# A nanobody against carboxymuconolactone decarboxylase

Target, carboxymuconolactone decarboxylase from Pseudomonadota (possibly one domain of it): MTDNDVLFPHTEAHKAKGDWNPIWDKLAELDAEFLEAYLAFRSVPHREGPLPQKYKELIMIAINAATTHLYAPGVRRHMQNALKAGATQDEIFETIQLTTVMGIHACNLAVPILIEEVEAMNKANNDS

Starting nanobody: EVQLVESGGGLVQAGGSLRLSCVASGISIEYALMAWYRQPPGNERDWVATIDVGDTHYADSVKGRFTVSRDNAKNTLYLQMNSLEPEDTATYYCWDYSYNIWGQGTLVTVSS

The two are predicted to dock like this:
Amino acid sequence: MTDNDVLFPHTEAHKAKGDWNPIWDKLAELDAEFLEAYLAFRSVPHREGPLPQKYKELIMIAINAATTHLYAPGVRRHMQNALKAGATQDEIFETIQLTTVMGIHACNLAVPILIEEVEAMNKANNDS
Amino acid sequence: EVQLVESGGGLVQAGGSLRLSCVASGISIEYALMAWYRQPPGNERDWVATIDVGDTHYADSVKGRFTVSRDNAKNTLYLQMNSLEPEDTATYYCWDYSYNIWGQGTLVTVSS
């Protein structure tokens, strides 16, 4: 039974803890096996390995808080886990600060465009 | 290399108590999310209890009677079962979330 079990123990663990995204109700209805496989896949990098648990949780805070995700429930969950693994408030805040530094890419993108458009406007005004 | 081995099952009269053990090797259980399941004869495997860092959760049918705990020094997960009823008769399995592994199970028989 254990090796070929069709049980969904990862899904059940999330339900038992109340660690559940409401959208997953519909996802499980559509394909419960897919949800279980995702949760099992997601668990692999959290096994014991070269990164201490505290740092894995800090990295996951940063990933979930990054502008590509902005996923507050993930941020909350990984902060809870980080604190339980010994992370300090200051360490977590520094992690948050690090997620903001990529925001300079907005400047890197838009400032050259601004310079080009101002130059074009100045040329149009001078041609008159 | 990663193994979970349950023990402590046996025959017990209704109203009695029993403590199951799950010894882990090849992993540390200190920060592990782990669970107990049980499979009554001729039935599907059912969730019993879950333990994570700092919290525990129980199926309604066992709440108040069963307690899950861990001893990090012995790398062992426990299930303390009190006020046992014939409906608790099952093979009990422990399970680890991250490695998705099960023990071989230990049989608990509760007689009337």

The site was mostly helical, taking in target residues from P9 to H14, around S43, and from R77 to A85, with loops supplying A16, K17, R47 and E48. The binder's CDR2 faced target K17 and K84, its CDR3 ran from H10 to R47, and its CDR1 reached E48. Framework aromatics covered target P9, E12 and A16. Numbering runs sequentially along each chain and follows no antibody scheme.

All structures and binding outcomes here were predicted by computation, and none was measured. A script chose each round's swaps and applied them to the current lead, the best design up to that point.

## CDR2 and CDR3 at target K17, H10 and R47

Round 1 combined D52Y and Y97F. Binder D52 had formed a salt bridge with target K17. Binder Y97 had lain against target H10, A13, H14 and S43, hydrogen bonding to H14 and, through its backbone, to H10. Carrying both swaps, the binder was predicted to interact far more weakly than the starting design. No reliable pose emerged. A charge and a hydrogen-bonding hydroxyl had gone together, so this round could not separate their effects.

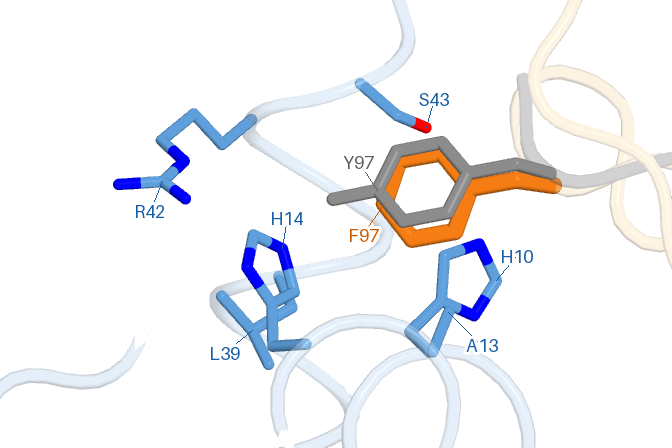
Y97F laid onto the earlier pose near target H10, A13, H14 and S43, with the old side chain gray, the new one orange and target residues blue. Here and below, any dashes link polar atoms that lie close in one sampled model; the text counts only contacts that most of the models share.

Round 2 tried H57N. Binder H57 had touched target A16 and K17 and hydrogen bonded to the A16 backbone. The variant was predicted to bind about as tightly as the current lead and was not kept. N57 retained only the contact with A16, suggesting that the histidine's hydrogen bond contributed little.

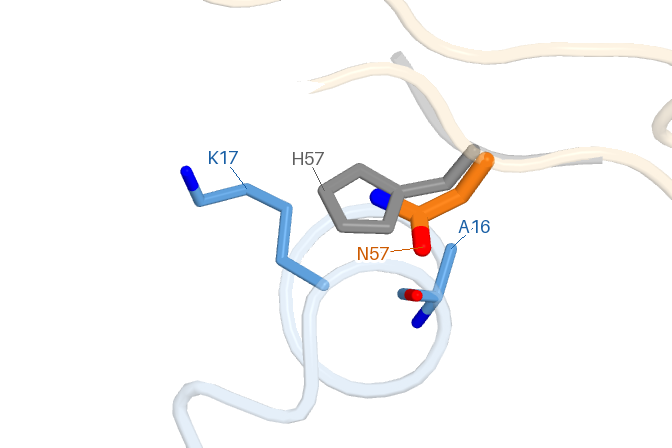
H57N beside target A16 and K17.

Round 3 paired D52E with H57L, altering both the binder's salt bridge to target K17 and its contact with A16 and K17. Against the target, the variant performed worse than the current lead in the prediction, and its placement was uncertain. Glutamate keeps the charge but reaches farther, while leucine has no polar group. Either change could have been responsible.

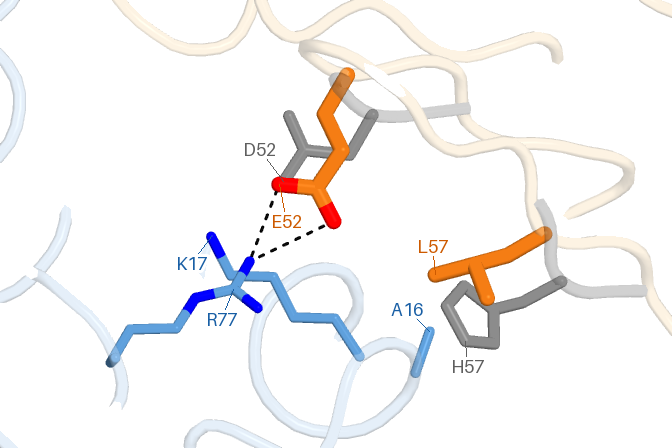
H57L and D52E near target A16, K17 and R77.

Round 4 made Y99S, where the binder's tyrosine had rested on target R47. The swap produced weaker predicted binding, with no dependable pose. An aromatic ring offers a broad face to an arginine side chain, and serine was probably too small to replace it.

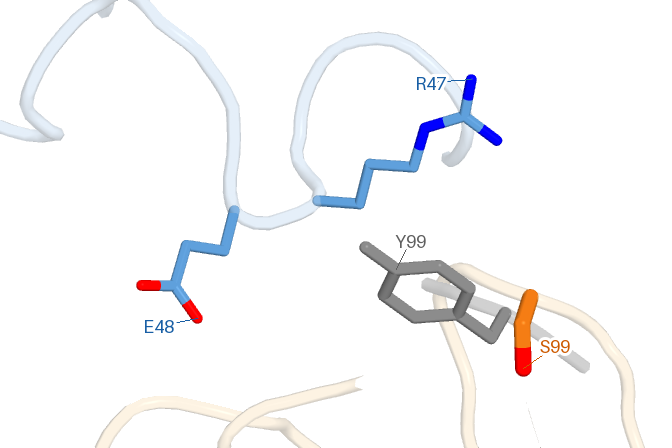
Y99S near target R47 and E48.

Round 5 tested H57Y at the binder histidine that met target A16 and K17. With this swap, the modelled association seemed to improve, and the variant became the current lead. Y57 touched both residues without the hydrogen bond, and binder D55 gained a salt bridge to target K84. The larger ring may have settled CDR2 into a slightly different position.

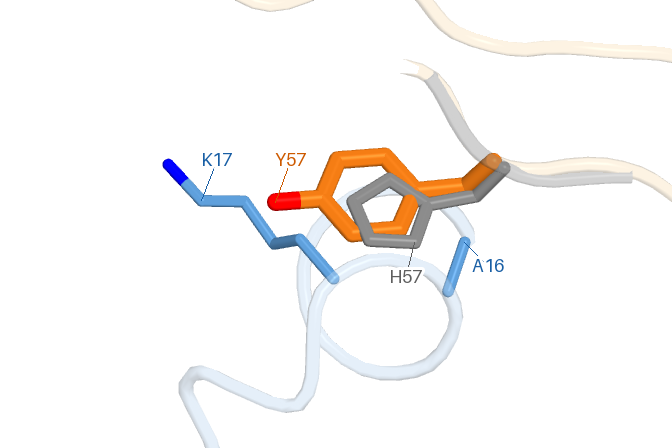
H57Y beside target A16 and K17.

## CDR1 and the charged side of the site

Round 6 introduced S28T. Binder S28 had hydrogen bonded through its backbone to target E48. In terms of predicted binding, the swap left the binder on par with the current lead, and it was not retained. T28 kept that bond and added another to E48. The addition may have been worth little because water competes well for exposed polar groups.

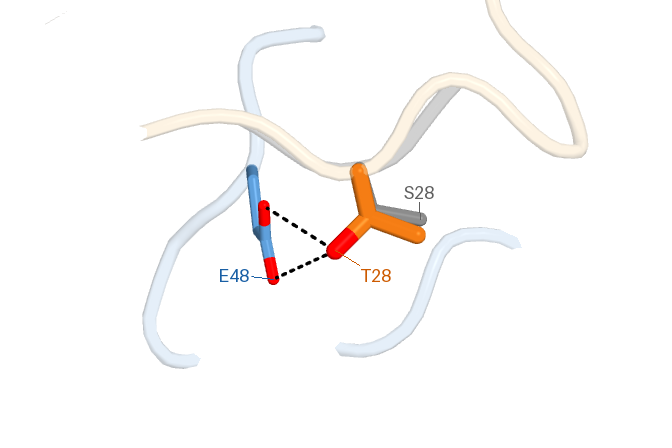
S28T beside target E48.

Round 7 applied D52Q to the binder aspartate paired with target K17. Carrying glutamine, the binder formed a much weaker predicted interaction than the current lead and could not be placed with confidence. An amide can hydrogen bond but lacks the negative charge, which pointed to the salt bridge as important, although the side chain had also grown longer.

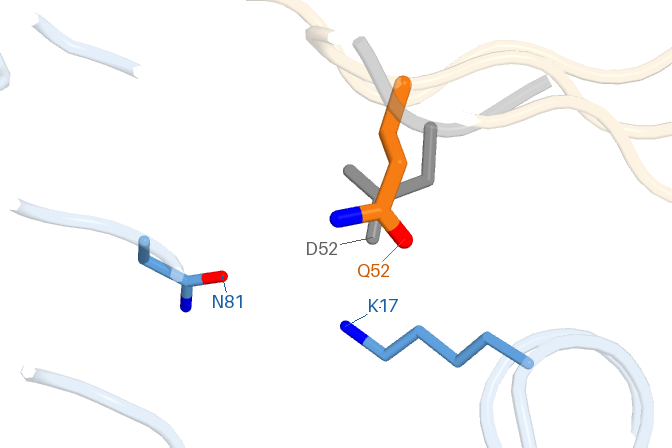
D52Q near target K17 and N81.

Round 8 examined D52Y alone, again replacing the partner of target K17. This variant was predicted to bind far less tightly than the current lead, and it too lacked a trustworthy pose. A bulky neutral ring was presumably a poor substitute for a compact carboxylate. This swap could therefore have explained round 1 by itself, leaving the effect of Y97F unknown.

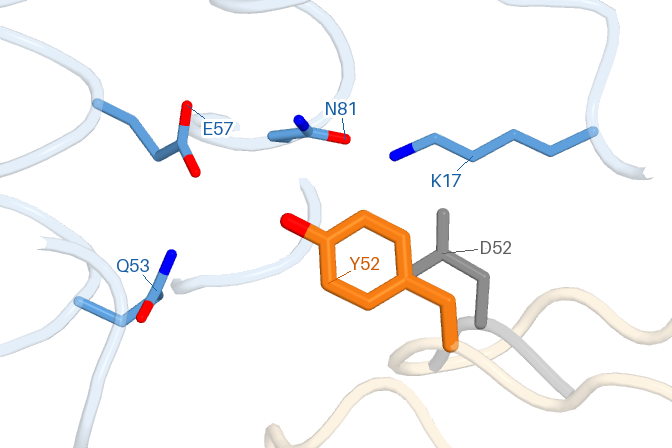
D52Y among target K17, Q53, E57 and N81.

Round 9 joined Y31R and Y99V. Binder Y31 had lain against target Q53 and A85, and binder Y99 against R47. The variant's computed performance against the target was worse than the current lead's. R31 found no lasting contact, and V99 only grazed R47. The binder also lost its D55 salt bridge to target K84 and the backbone hydrogen bonds from S28 to target E48 and from S98 to target S43. Removing the rings seemed to loosen the wider interface, though neither swap was isolated.

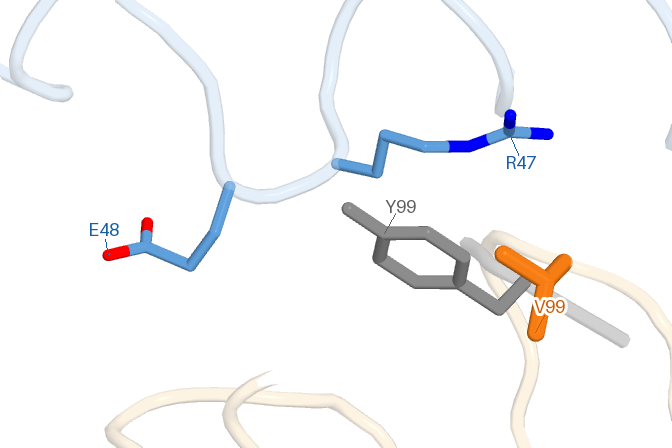
Y99V near target R47 and E48.

Round 10 put Y99D in place of the binder ring on target R47. What it produced was much weaker predicted binding, without a credible pose. Aspartate might in principle pair with arginine, but it is short, and target E48 next door could repel it. Like serine and valine, it also lacked the tyrosine's broad surface.

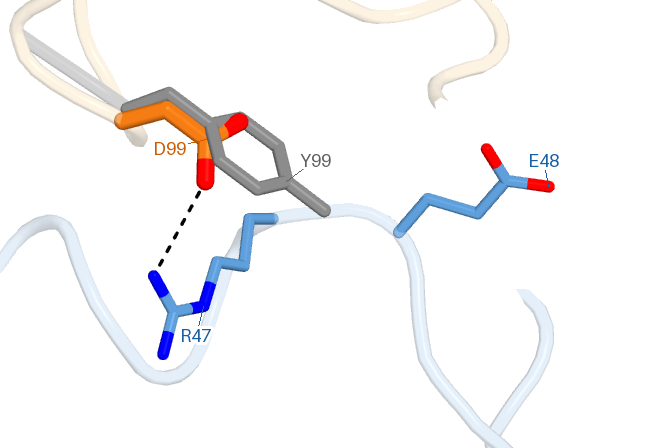
Y99D near target R47 and E48.

## The target's histidines and the CDR2 turn

Round 11 made Y97E. The binder's tyrosine had contacted target H10, A13, H14 and S43, with hydrogen bonds to H10 and H14. With glutamate, the predicted association seemed to improve, and this design became the current lead. E97 preserved both hydrogen bonds and the packing on H10 and S43. Binder L33 shifted from target A13 to H14, and binder Y37 traded a hydrogen bond to target E12 for bonds to the backbone of P9 and A13. Binder S98 lost its backbone bond to target S43. A carboxylate probably suited the histidines, and the slimmer side chain may have let the framework sit closer.

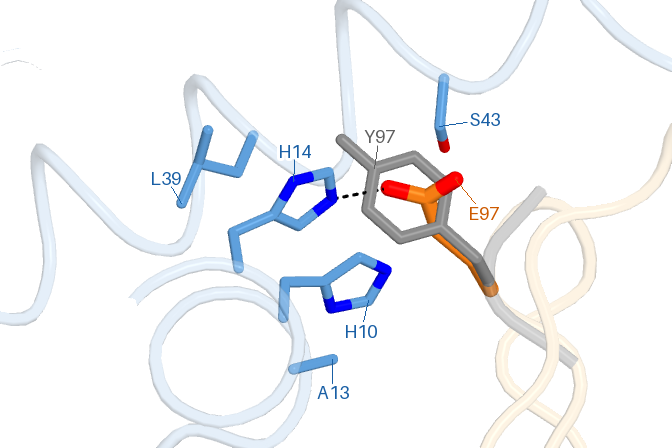
Y97E among target H10, A13, H14, L39 and S43.

Round 12 combined G54A and Y57N. Binder G54 had scarcely reached target K84, while binder Y57 covered A16 and K17. In predicted binding, the pair made the binder superior to the current lead, and both swaps were carried forward. A54 met target Q80, N57 still touched A16 and K17, and binder V53 gained contact with target N81. Binder D55 switched its salt bridge from target K84 to K17, and binder L33 left target H14. The added methyl may have helped seat the loop, but neither swap was tested alone on this background.

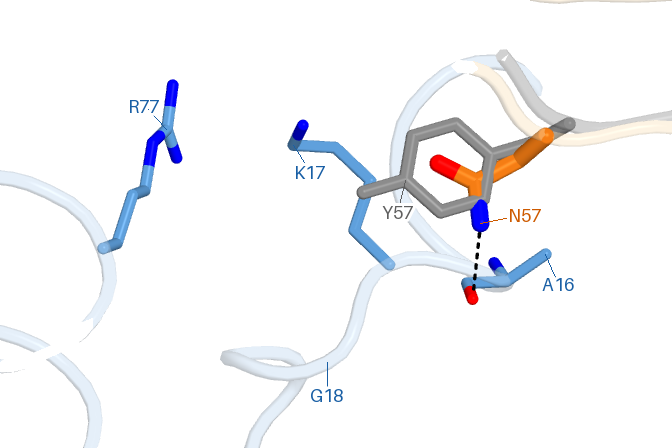
Y57N near target A16, K17, G18 and R77.

Round 13 tried D55L at the binder aspartate now bridged to target K17. Carrying leucine, the binder was predicted to interact far more weakly than the current lead. L55 made no persistent contact, and a new contact between binder L33 and target K17 did not compensate. The likely cost was the loss of an acid beside a positive patch.

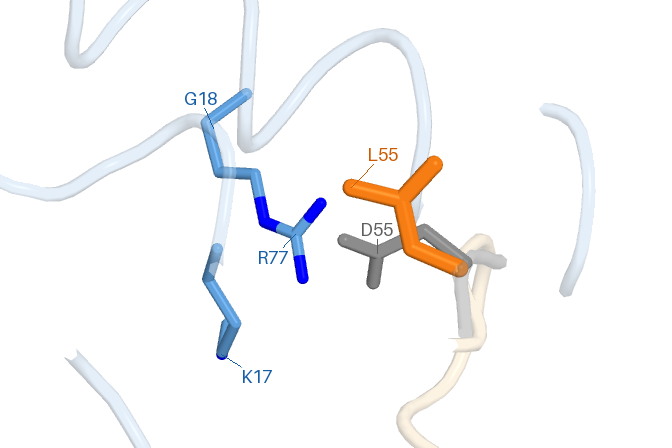
D55L near target K17, G18 and R77.

Round 14 reversed a charge with E97K. Binder E97 had hydrogen bonded to target H10 and H14 and touched S43. The variant was expected to bind far less tightly than the current lead, and no convincing pose was found. Tyrosine and glutamate can both accept a side-chain hydrogen bond from histidine. Lysine cannot, and its positive charge may also have been unwelcome there.

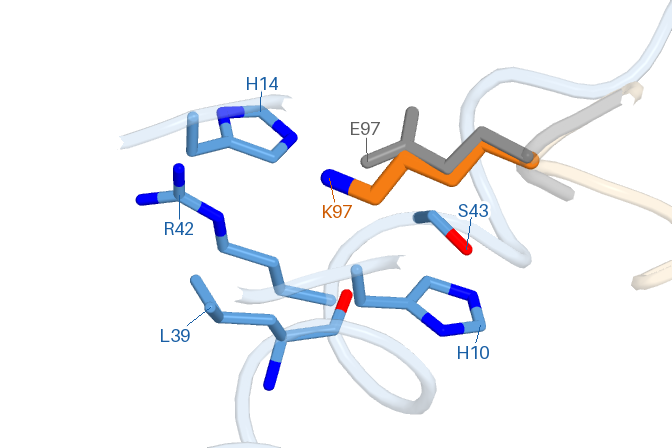
E97K laid onto the earlier pose near target H10, H14, R42 and S43.

## Around target R47 and R77

Round 15 introduced S98R. Binder S98 had touched target S43 and R47, bonding to R47 through its backbone. Against the target, the variant was computed to perform on par with the current lead and was set aside. R98 kept the backbone bond and lay against target H46 and R47. Binder L33 regained target H14, and backbone bonds formed from binder S28 to target E48 and from binder E97 to target S43. These additions brought no evident benefit, perhaps because position 98 worked mainly through its main chain.

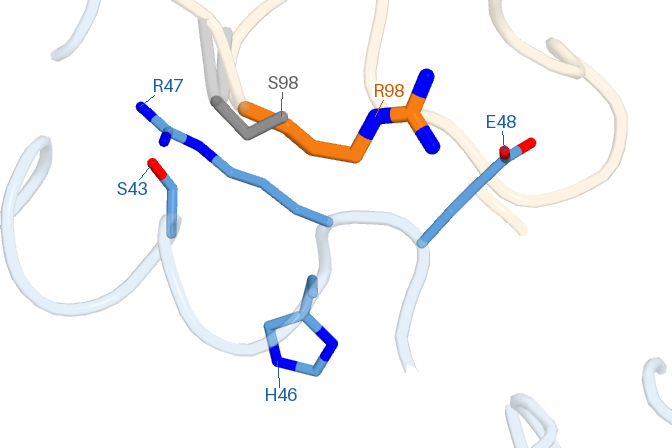
S98R near target S43, H46, R47 and E48.

Round 16 paired Y31F with D52T. Binder Y31 had touched target Q53 and A85, and binder D52 by now bridged both K17 and R77. Together the swaps produced weaker predicted binding. F31 kept the tyrosine's contacts, whereas T52 hardly reached K17 and binder D55 lost its bridge to that lysine. The missing charge was the likelier cause, though the swaps were not separated.

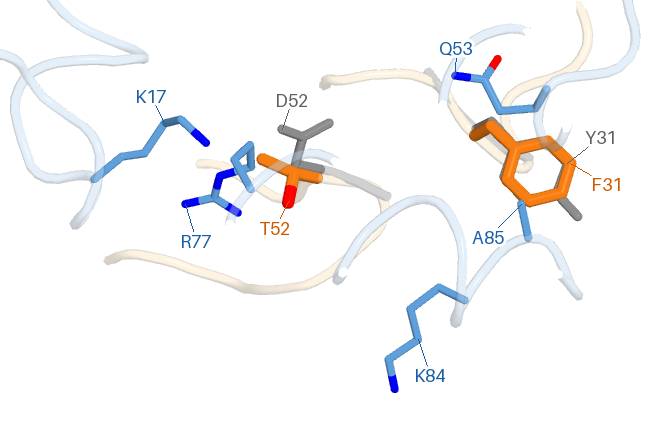
Y31F and D52T near target K17, Q53, R77, K84 and A85.

Round 17 applied D52L to the binder's link with target K17 and R77. With leucine, the modelled association seemed to deteriorate sharply, leaving no reliable pose. Leucine branches much as aspartate does, so similar shape was apparently not enough between positive side chains.

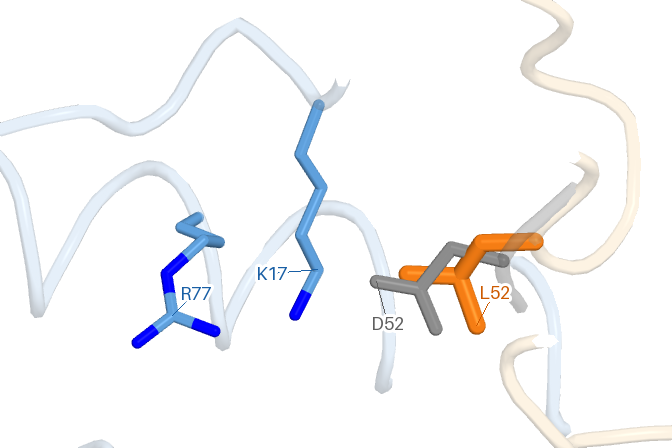
D52L near target K17 and R77.

Round 18 tested D55Y, replacing the binder aspartate that shared target K17 with D52. For predicted binding, this made the binder inferior to the current lead. Y55 lay against target R77 and hydrogen bonded to it, and binder S28 regained its backbone bond to target E48, but binder N57 lost contact with K17. The R77 contact may explain why tyrosine cost less than leucine, although it did not make up for the salt bridge.

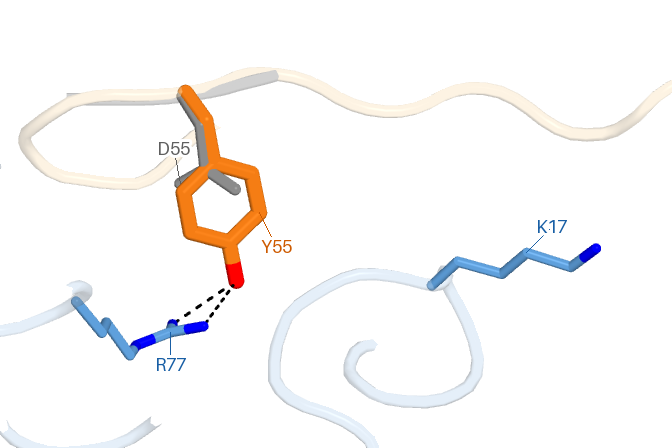
D55Y near target K17 and R77.

## The interface as a whole

The best design was the one from round 12, differing from the start by G54A, H57N and Y97E. It was predicted to bind far better than the starting nanobody, with moderate confidence in the modelled interface.

Final sequence: EVQLVESGGGLVQAGGSLRLSCVASGISIEYALMAWYRQPPGNERDWVATIDVADTNYADSVKGRFTVSRDNAKNTLYLQMNSLEPEDTATYYCWDESYNIWGQGTLVTVSS

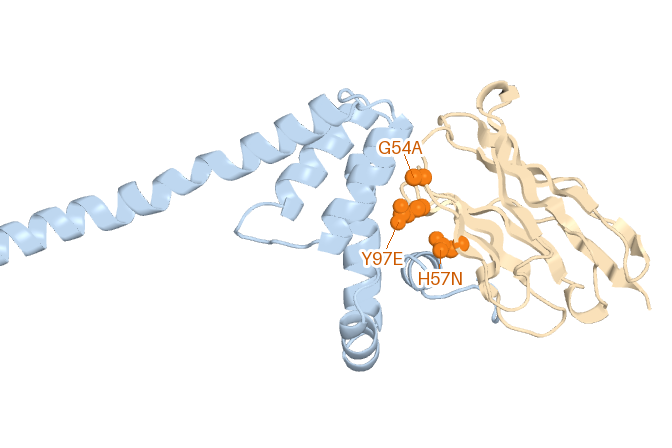
The whole final complex, with the target pale blue, the binder pale orange and the side chains that differ from the start as orange spheres.

The predictions favored aspartates at binder positions 52 and 55, facing target K17, with D52 also reaching R77. Every variant that replaced either one fared worse, including the one carrying glutamate at 52 alongside another swap. They also favored glutamate at binder 97 beside target H10 and H14, and tyrosine at binder 99 against target R47.

Binder A54, against target Q80, and N57, against A16 and K17, were favored as a pair, while positions 28 and 98 tolerated the swaps tried. A ring at binder 31 maintained contact with target Q53 and A85. Binder Y37, W47, W95 and W102 covered the target from V6 to A16, and binder R45 paired with target D5, but none of these was varied.

The changes to avoid, by these predictions, were neutral residues at binder 52 or 55, a positive charge at 97, and small side chains at 99.